# Designing a minibinder against an ACT domain-containing protein

An exposed β-sheet poses a mixed chemical problem: a binder has to cover aromatic and aliphatic side chains while accommodating the charges and backbone groups around them. Here the sheet belonged to an ACT domain-containing protein from *Candidatus* Methanomassiliicoccus intestinalis, and a 66-residue minibinder faced it with two helices. All structures and effects on binding were computed, not measured.

Target: MSCLIDQISVFVENRPGKLASISEVMEAQKVNFLAFSLAEADGFGLLRAVVSDPHAIATVMRDLGYAVIVNKVIAVKVKHQPGGLKGIAIKLGEAQINVDYGYAYTKNDSAVLILRVDDAEKAVDVLKEAGFNLLDEEDLKD

Starting binder: PLHITIRGKLSDSIKDVIKNQLERYRNNGSSDMSEERFIRLIRQMVKTFAKDDGDPEVDQEIIVNQ

Predicted complex (target, then binder):
């Protein structure tokens, strides 16, 4: 339970200036991006982000007319070196857990992988048993 | 008026998002976006958010009446 992280998912029209507009909202609310991913599907964009205050910013963005949800992902800290993802991918594959998407950010010699998986509770158990460092919301506040 | 029917089970969060987007479109969004573009937006939004906060095995069906 403790290792599920809140992510915001914002549906955007894929046109010039939309990311800048979202960035201005974040700045005005003093909310930092820790990591984000922007994907395109059928002419529309989806911004997925881990931010410093996900529920507060989601409320503000909804009031401004954005289509926003808050959903759960996992965060795994690894050494920022070649092969850092490999061990995680192998363990999830052996457990028959699909990774729907992922993105990352770096801090010093470490990387934090943000992963959306089809069975998050099982993924947490599998990765903890394998010795991986799963972060909770308090860990991200550093 | 634009009527949207969604078949399948959606979380309350996704339903609230769709309701909010419909209300905004009806109030002033038609001058900013064509009805066709808005319908495509709603369809993609439901598909995407259901995947993030729903059952990926169940296709959501959107039926639009005018």
């Amino acid at each position: 339970m403790s290792c599920l992280i809140d992510q915001i998912s914002v549906f955007v029209e894929n046109r010039p200036g939309k990311l800048a507009s979202i960035s201005e909202v974040m700045e005005a609310q003093k909310v930092n991006f820790l990591a984000f991913s922007l994907a395109e599907a059928d002419g529309f964009g989806l911004l997925r982000a881990v931010v410093s205050d996900p529920h507060a910013i989601a409320t503000v963005m909804r009031d401004l007319g954005y289509a926003v949800i808050v959903n759960k992902v996992i965060a795994v800290k690894v050494k920022h070196q070649p092969g850092g993802l490999k061990g995680i991918a192998i363990k999830l594959g052996e457990a028959q857990i699909n990774v729907d998407y992922g993105y990352a950010y770096t801090k010093n010699d470490s990387a934090v992988l943000i992963l959306r998986v089809d069975d998050a509770e099982k993924a947490v158990d599998v990765l903890k048993e394998a010795g991986f460092n799963l972060l909770d919301e308090e860990d991200l506040k550093d | 008026p634009l009527h949207i029917t969604i078949r399948g089970k959606l979380s309350d969060s996704i339903k609230d998002v769709i309701k909010n987007q419909l209300e905004r479109y009806r109030n002033n969004g038609s001058s900013d976006m064509s009805e066709e573009r808005f319908i495509r937006l709603i369809r993609q939004m439901v598909k995407t958010f259901a995947k993030d906060d729903g059952d990926p095995e169940v296709d959501q069906e959107i039926i639009v009446n005018q």

Each variant was compared with the template, the best design up to that point. Target residues are labelled as such; all others are the binder's.

## 1. V17->G/M45->W/D52->Q

V17 in helix 1 touched target A67. In helix 2, M45 touched target F11 and A67, while D52 bonded to target S9, R48 and Y101. Predicted affinity fell sharply, and no reliable binding mode emerged. Lost charge, added bulk or a helix loosened by glycine could each have contributed.

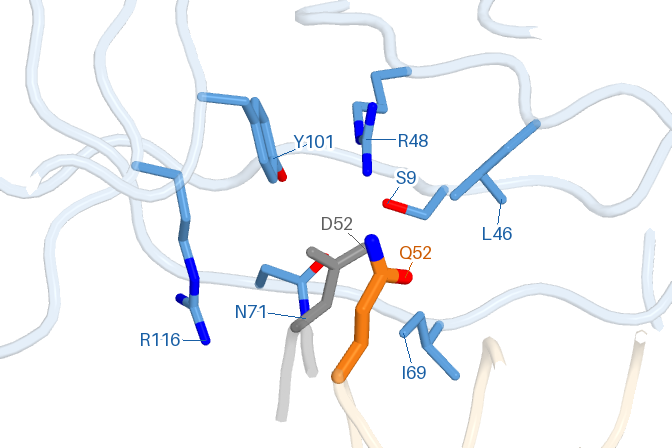
D52->Q, with the old side chain gray, the new one orange, and target residues including S9, R48 and Y101 blue. Only one of the repeated predictions is pictured each time, with dashes for its possible hydrogen bonds; some don't hold up in repeat predictions, and the text doesn't count them.

## 2. S13->Q/R40->E/D52->E

S13 had no stable contact, while R40 and D52 formed salt bridges with target D42 and R48, respectively. Predicted affinity rose, and this variant became the template. Q13 reached target I69 and hydrogen-bonded to the target V70 backbone. E52 kept its salt bridge and added target Q7, L46 and I69. The longer reach of both side chains plausibly outweighed the contact lost at position 40.

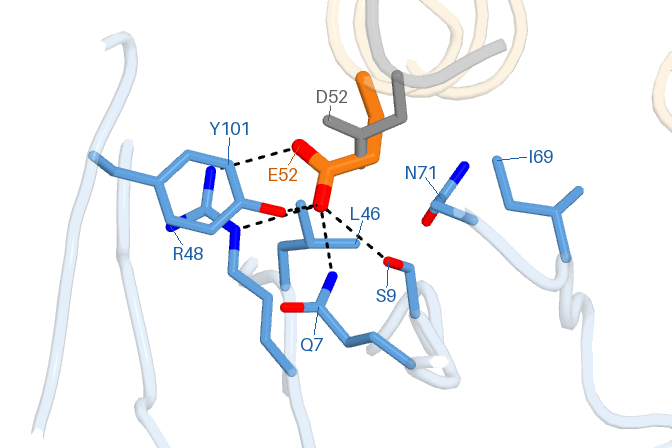
D52->E with target Q7, S9, R48 and Y101.

## 3. T5->I/R24->H/L41->F

T5 made no steady contact, R24 met target D63 and G65, and L41 touched target E13. The variant was superior by the score and was carried forward. F41 lay against target F11, V12, F44 and A67, whereas H24 kept only target G65 and I5 gained nothing. Aromatic packing was the likeliest benefit, although it was not tested alone.

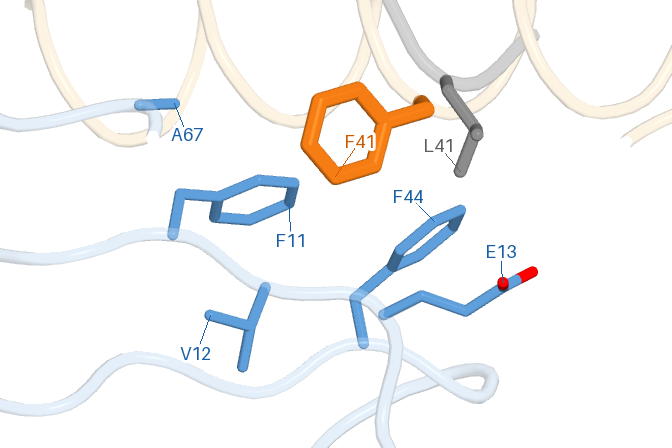
L41->F with target F11, V12, F44 and A67.

## 4. E40->R/Q44->V/T48->S

E40 touched target F44, Q44 touched target F11 and F44, and T48 touched target F11 and L46. Predicted affinity hardly moved, so the template stayed. R40 bonded to the target D42 backbone and V44 added target A41 and D42, but S48 lost target L46. Gains and losses may have cancelled.

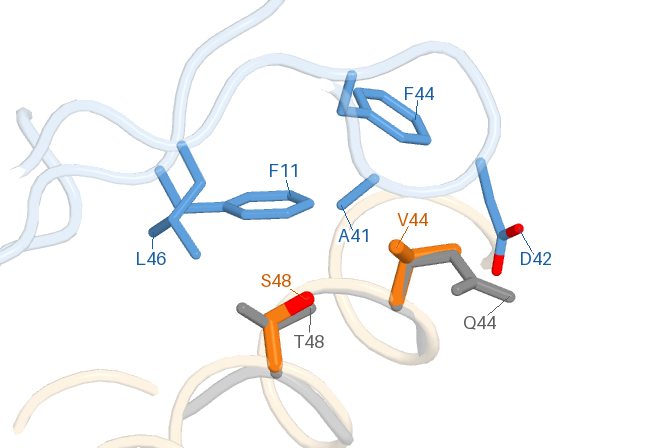
Q44->V/T48->S with target F11, A41, D42, F44 and L46.

## 5. V17->K/D32->G/F41->Y

V17 rested on target A67, D32 grazed target R15, and F41 occupied the aromatic patch. A large fall in predicted affinity followed. K17 placed a positive charge near target R62, Y41 lost target V12 and A67, and Q13 lost its bond to the target backbone. Repulsion and a poorly accommodated hydroxyl were both plausible causes.

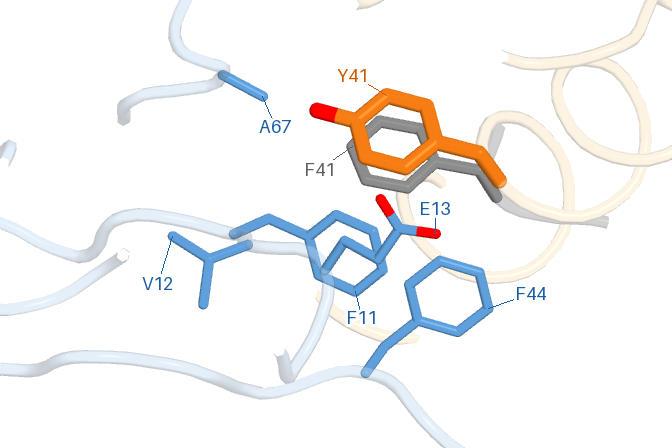
F41->Y with target F11, V12, F44 and A67.

## 6. R37->T/Q44->N/E57->D

R37 paired with target E13 and touched target F44, Q44 covered target F11 and F44, and loop residue E57 had no steady partner. The variant was about level by the score and was not kept. N44 retained both aromatic contacts, while T37 and D57 made none, suggesting that the R37 salt bridge was dispensable.

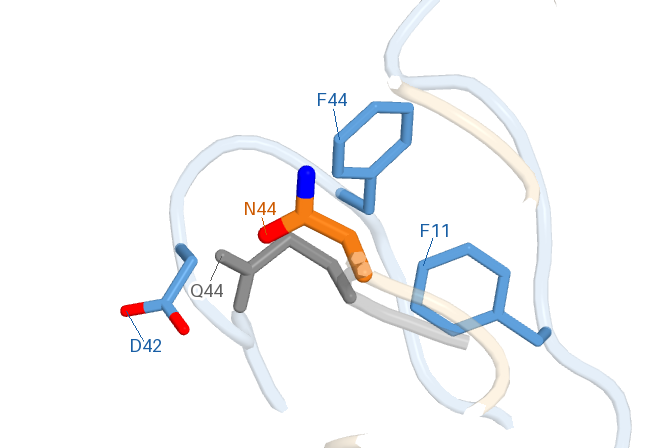
Q44->N with target F11, D42 and F44.

## 7. R37->I/Q44->V/F49->K

R37 and Q44 both touched target F44, and F49 spanned target S9, F11, A67, V68 and I69. Predicted affinity dropped steeply, and the complex could not be modelled with confidence. Because positions 37 and 44 had tolerated changes, the main suspect was a charged lysine on this largely nonpolar surface.

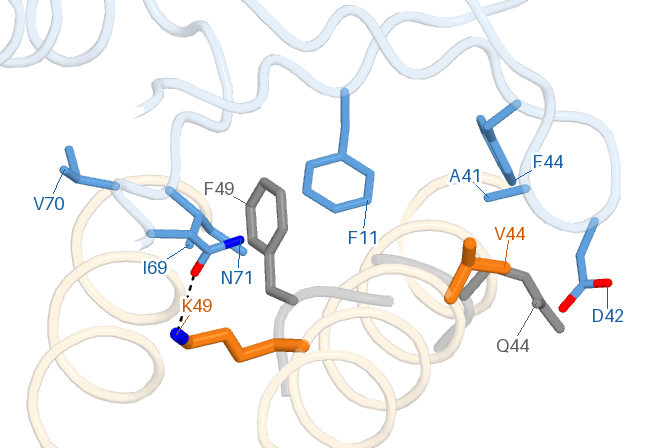
Q44->V/F49->K with target F11, F44 and I69.

## 8. Q13->Y/E40->H/E52->V

Q13 contacted target I69 and V70, E40 touched target F44, and E52 bonded to target R48 and Y101. This variant was inferior by the score. Y13 and H40 preserved the old contacts, and Y13 added target R62, but V52 kept only a backbone bond to target R116. Removing the carboxylate probably explained the decline.

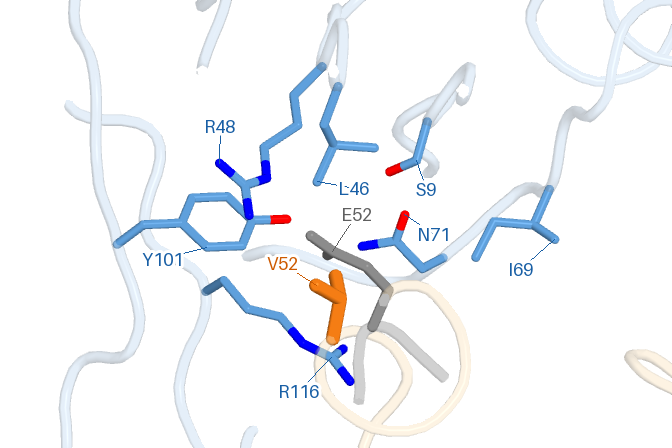
E52->V with target R48, Y101 and R116.

## 9. T48->S/K51->A/I62->V

T48 lay on target F11 and L46, K51 brushed target R116, and I62 had no lasting contact. Predicted affinity was essentially unchanged, and the template stood. A51 bonded through its backbone to target R116. S48 lost target L46, but F49 picked up that contact, perhaps compensating.

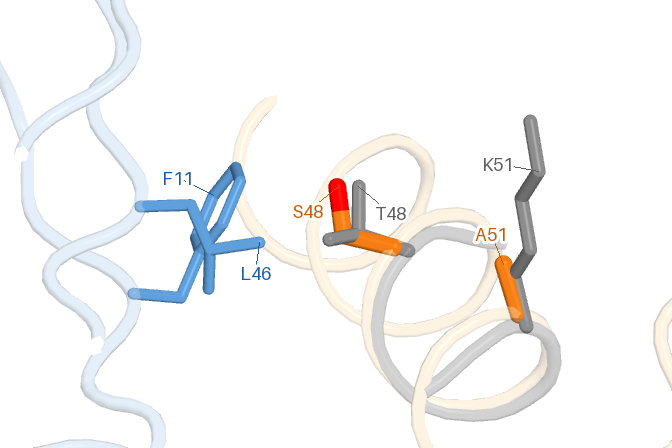
T48->S/K51->A with target F11 and L46.

## 10. K19->I/R37->T/Q44->A

K19 had no stable partner, R37 paired with target E13, and Q44 touched target F11 and F44. The variant roughly tied by the score and was set aside. T37 lost the salt bridge, while A44 still reached both rings, suggesting that the glutamine amide contributed little.

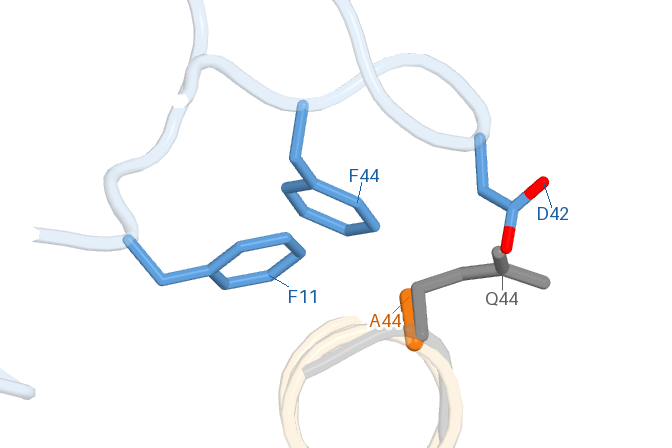
Q44->A with target F11, D42 and F44.

## 11. D32->E/Q44->V/D55->T

D32 skimmed target R15, Q44 touched target F11 and F44, and loop residue D55 made no steady contact. Predicted affinity rose, giving a new template. V44 extended the packing to target A41 and D42, while E32 and T55 gained nothing. The compact, branched valine probably fitted well, but it had brought no net gain in variant 4, so the accompanying substitutions may have mattered.

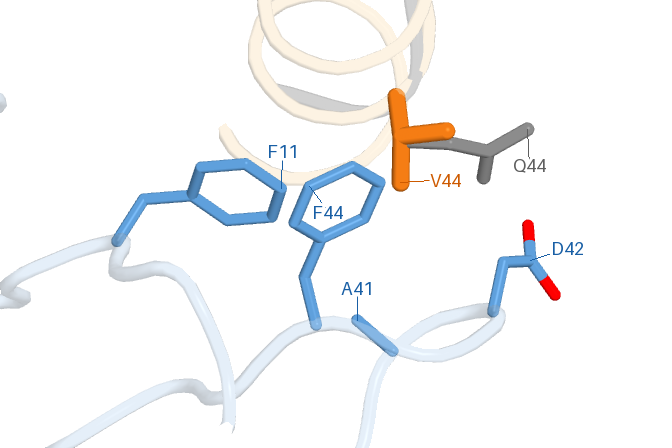
Q44->V with target F11, A41, D42 and F44.

## 12. Q13->L/M45->W/D53->E

Q13 hydrogen-bonded to target R62 and V70, M45 covered target F11 and A67, and D53 grazed target I69 and R116. The result was far inferior by the score. L13 could form neither side-chain bond. W45 kept its partners, but Q21, H24 and F41 lost contacts, suggesting that its bulk may have displaced neighbouring parts of the interface.

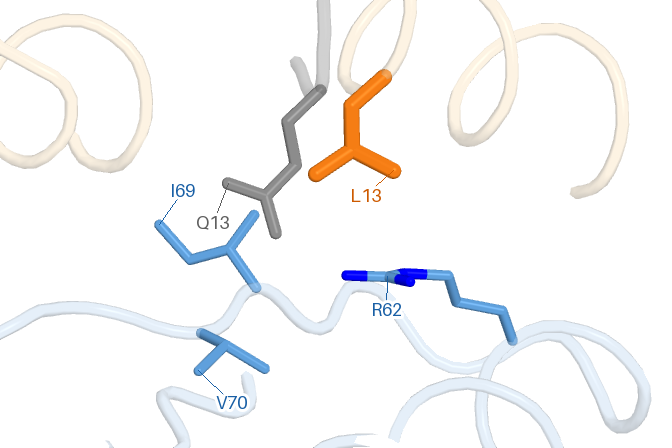
Q13->L with target R62, I69 and V70.

## 13. V44->A/K51->E/E52->L

V44 touched target F11, A41, D42 and F44, the K51 backbone bonded to target R116, and E52 engaged target R48 and Y101. Predicted affinity fell. A44 lost target A41 and D42, and E51 lost the backbone bond. L52 lay against target L46, I69 and Y101 but, as in variant 8, a nonpolar side chain seemed a poor replacement for the carboxylate.

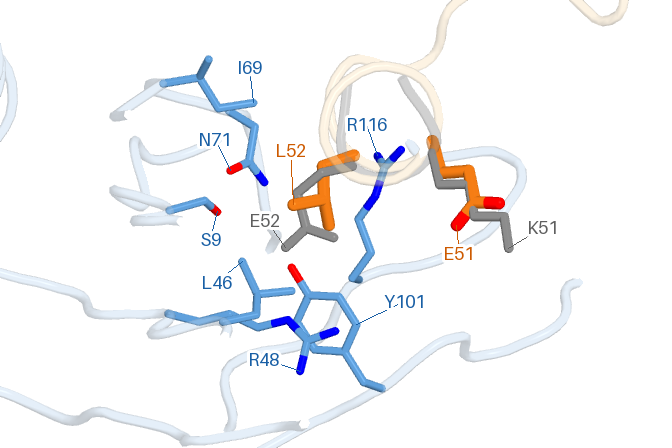
K51->E/E52->L with target L46, R48, Y101 and R116.

## 14. Q21->A/F49->A/K51->E

Q21 bonded to the backbone of target G65 and Y66, F49 covered the sheet around target F11 and I69, and K51 met target R116. Predicted affinity fell heavily, leaving no dependable model of the complex. As in variant 7, losing the F49 ring was a likely cause, although the other substitutions could have contributed.

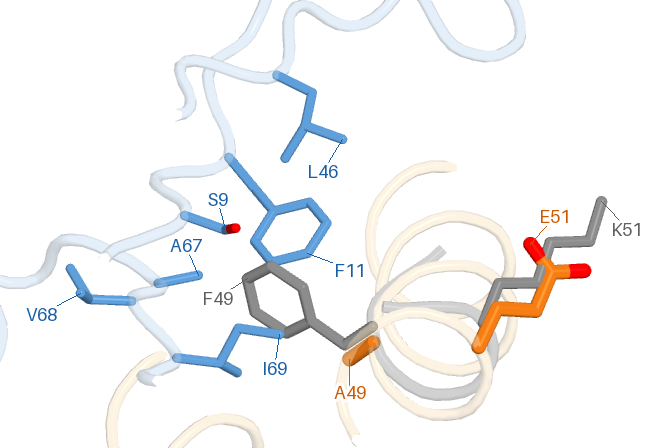
F49->A/K51->E with target S9, F11, A67 and I69.

## 15. R37->T/V44->F/K51->A

R37 paired with target E13, V44 sat against target F11, A41, D42 and F44, and K51 bonded to target R116. The variant proved markedly inferior by the score. Binder F44 lost target A41 and D42, F41 lost target V12, and the bonds from positions 37 and 51 disappeared. Since T37 and A51 had been tolerated earlier, the phenylalanine was probably too large.

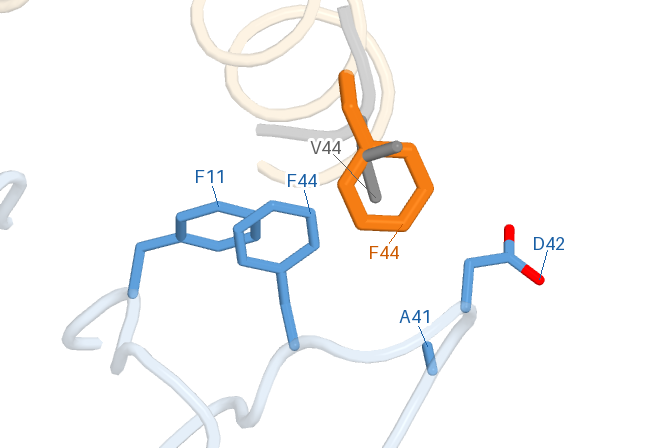
V44->F with target F11, A41, D42 and F44.

## 16. V17->A/H24->Y/K51->A

V17 touched target A67, H24 met target R62 and G65, and the K51 backbone bonded to target R116. Predicted affinity rose, and the variant became the template. A17 had no steady contact, Y24 kept only target G65, and A51 retained the backbone bond. These contacts did not explain the gain; alanine's preference for helices may have helped.

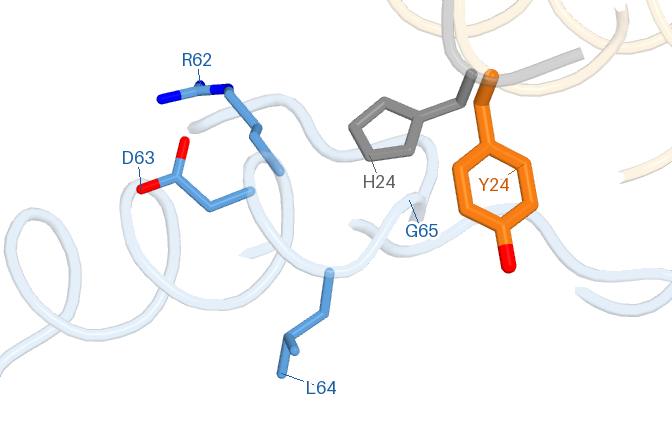
H24->Y with target R62, D63, L64 and G65.

## 17. Q13->A/K47->Q/T48->M

Q13 bonded to target R62 and V70, K47 formed a salt bridge with target D42, and T48 touched target F11 and L46. Predicted affinity fell far below the template's. The hydrogen bonds and the salt bridge were lost. M48 kept its partners but may have crowded V44, which lost target A41 and D42. These effects could not be separated.

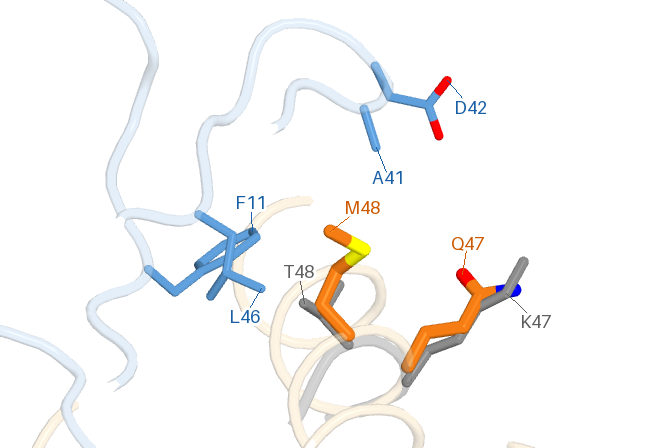
K47->Q/T48->M with target F11, A41, D42 and L46.

## Final design and what the predictions favored

Variant 16 was the best design, combining the substitutions of variants 2, 3, 11 and 16. Its predicted affinity was far above that of the starting binder, and its interface was modelled with confidence.

Final binder: PLHIIIRGKLSDQIKDAIKNQLEYYRNNGSSEMSEERFIEFIRVMVKTFAAEDGTPEVDQEIIVNQ

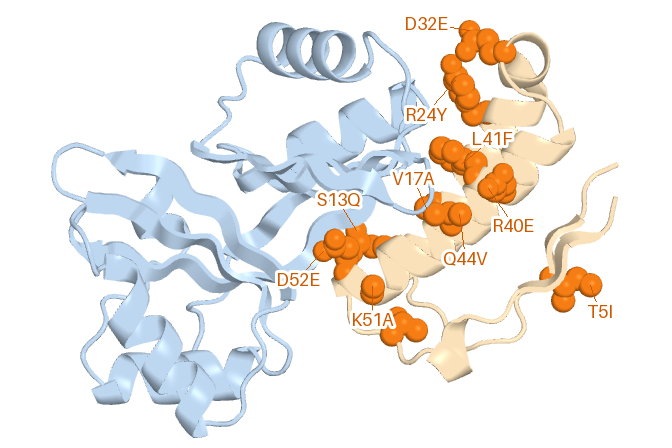
The final complex, with the target pale blue, the binder pale orange and side chains differing from the start as orange spheres.

Because substitutions came in groups, preferences at single positions remained inferences. The predictions favored a nonpolar face of helix 2 over target F11, F44, A67 and I69: phenylalanine at binder positions 41 and 49, a compact valine at 44, methionine at 45 and a small residue at 48. Around this core they favored polar anchors: E52 toward target R48 and Y101, Q13 toward target R62 and the target V70 backbone, and possibly Q21 toward the backbone of target G65 and Y66. Positions 37 and 40 were more permissive, and 17 and 51 accepted alanine.

The predictions disfavored variants with bulky aromatics at 44 or 45, tyrosine at 41, lysine at 17, no ring at 49, no hydrogen-bonding side chain at 13, or no negative charge at 52.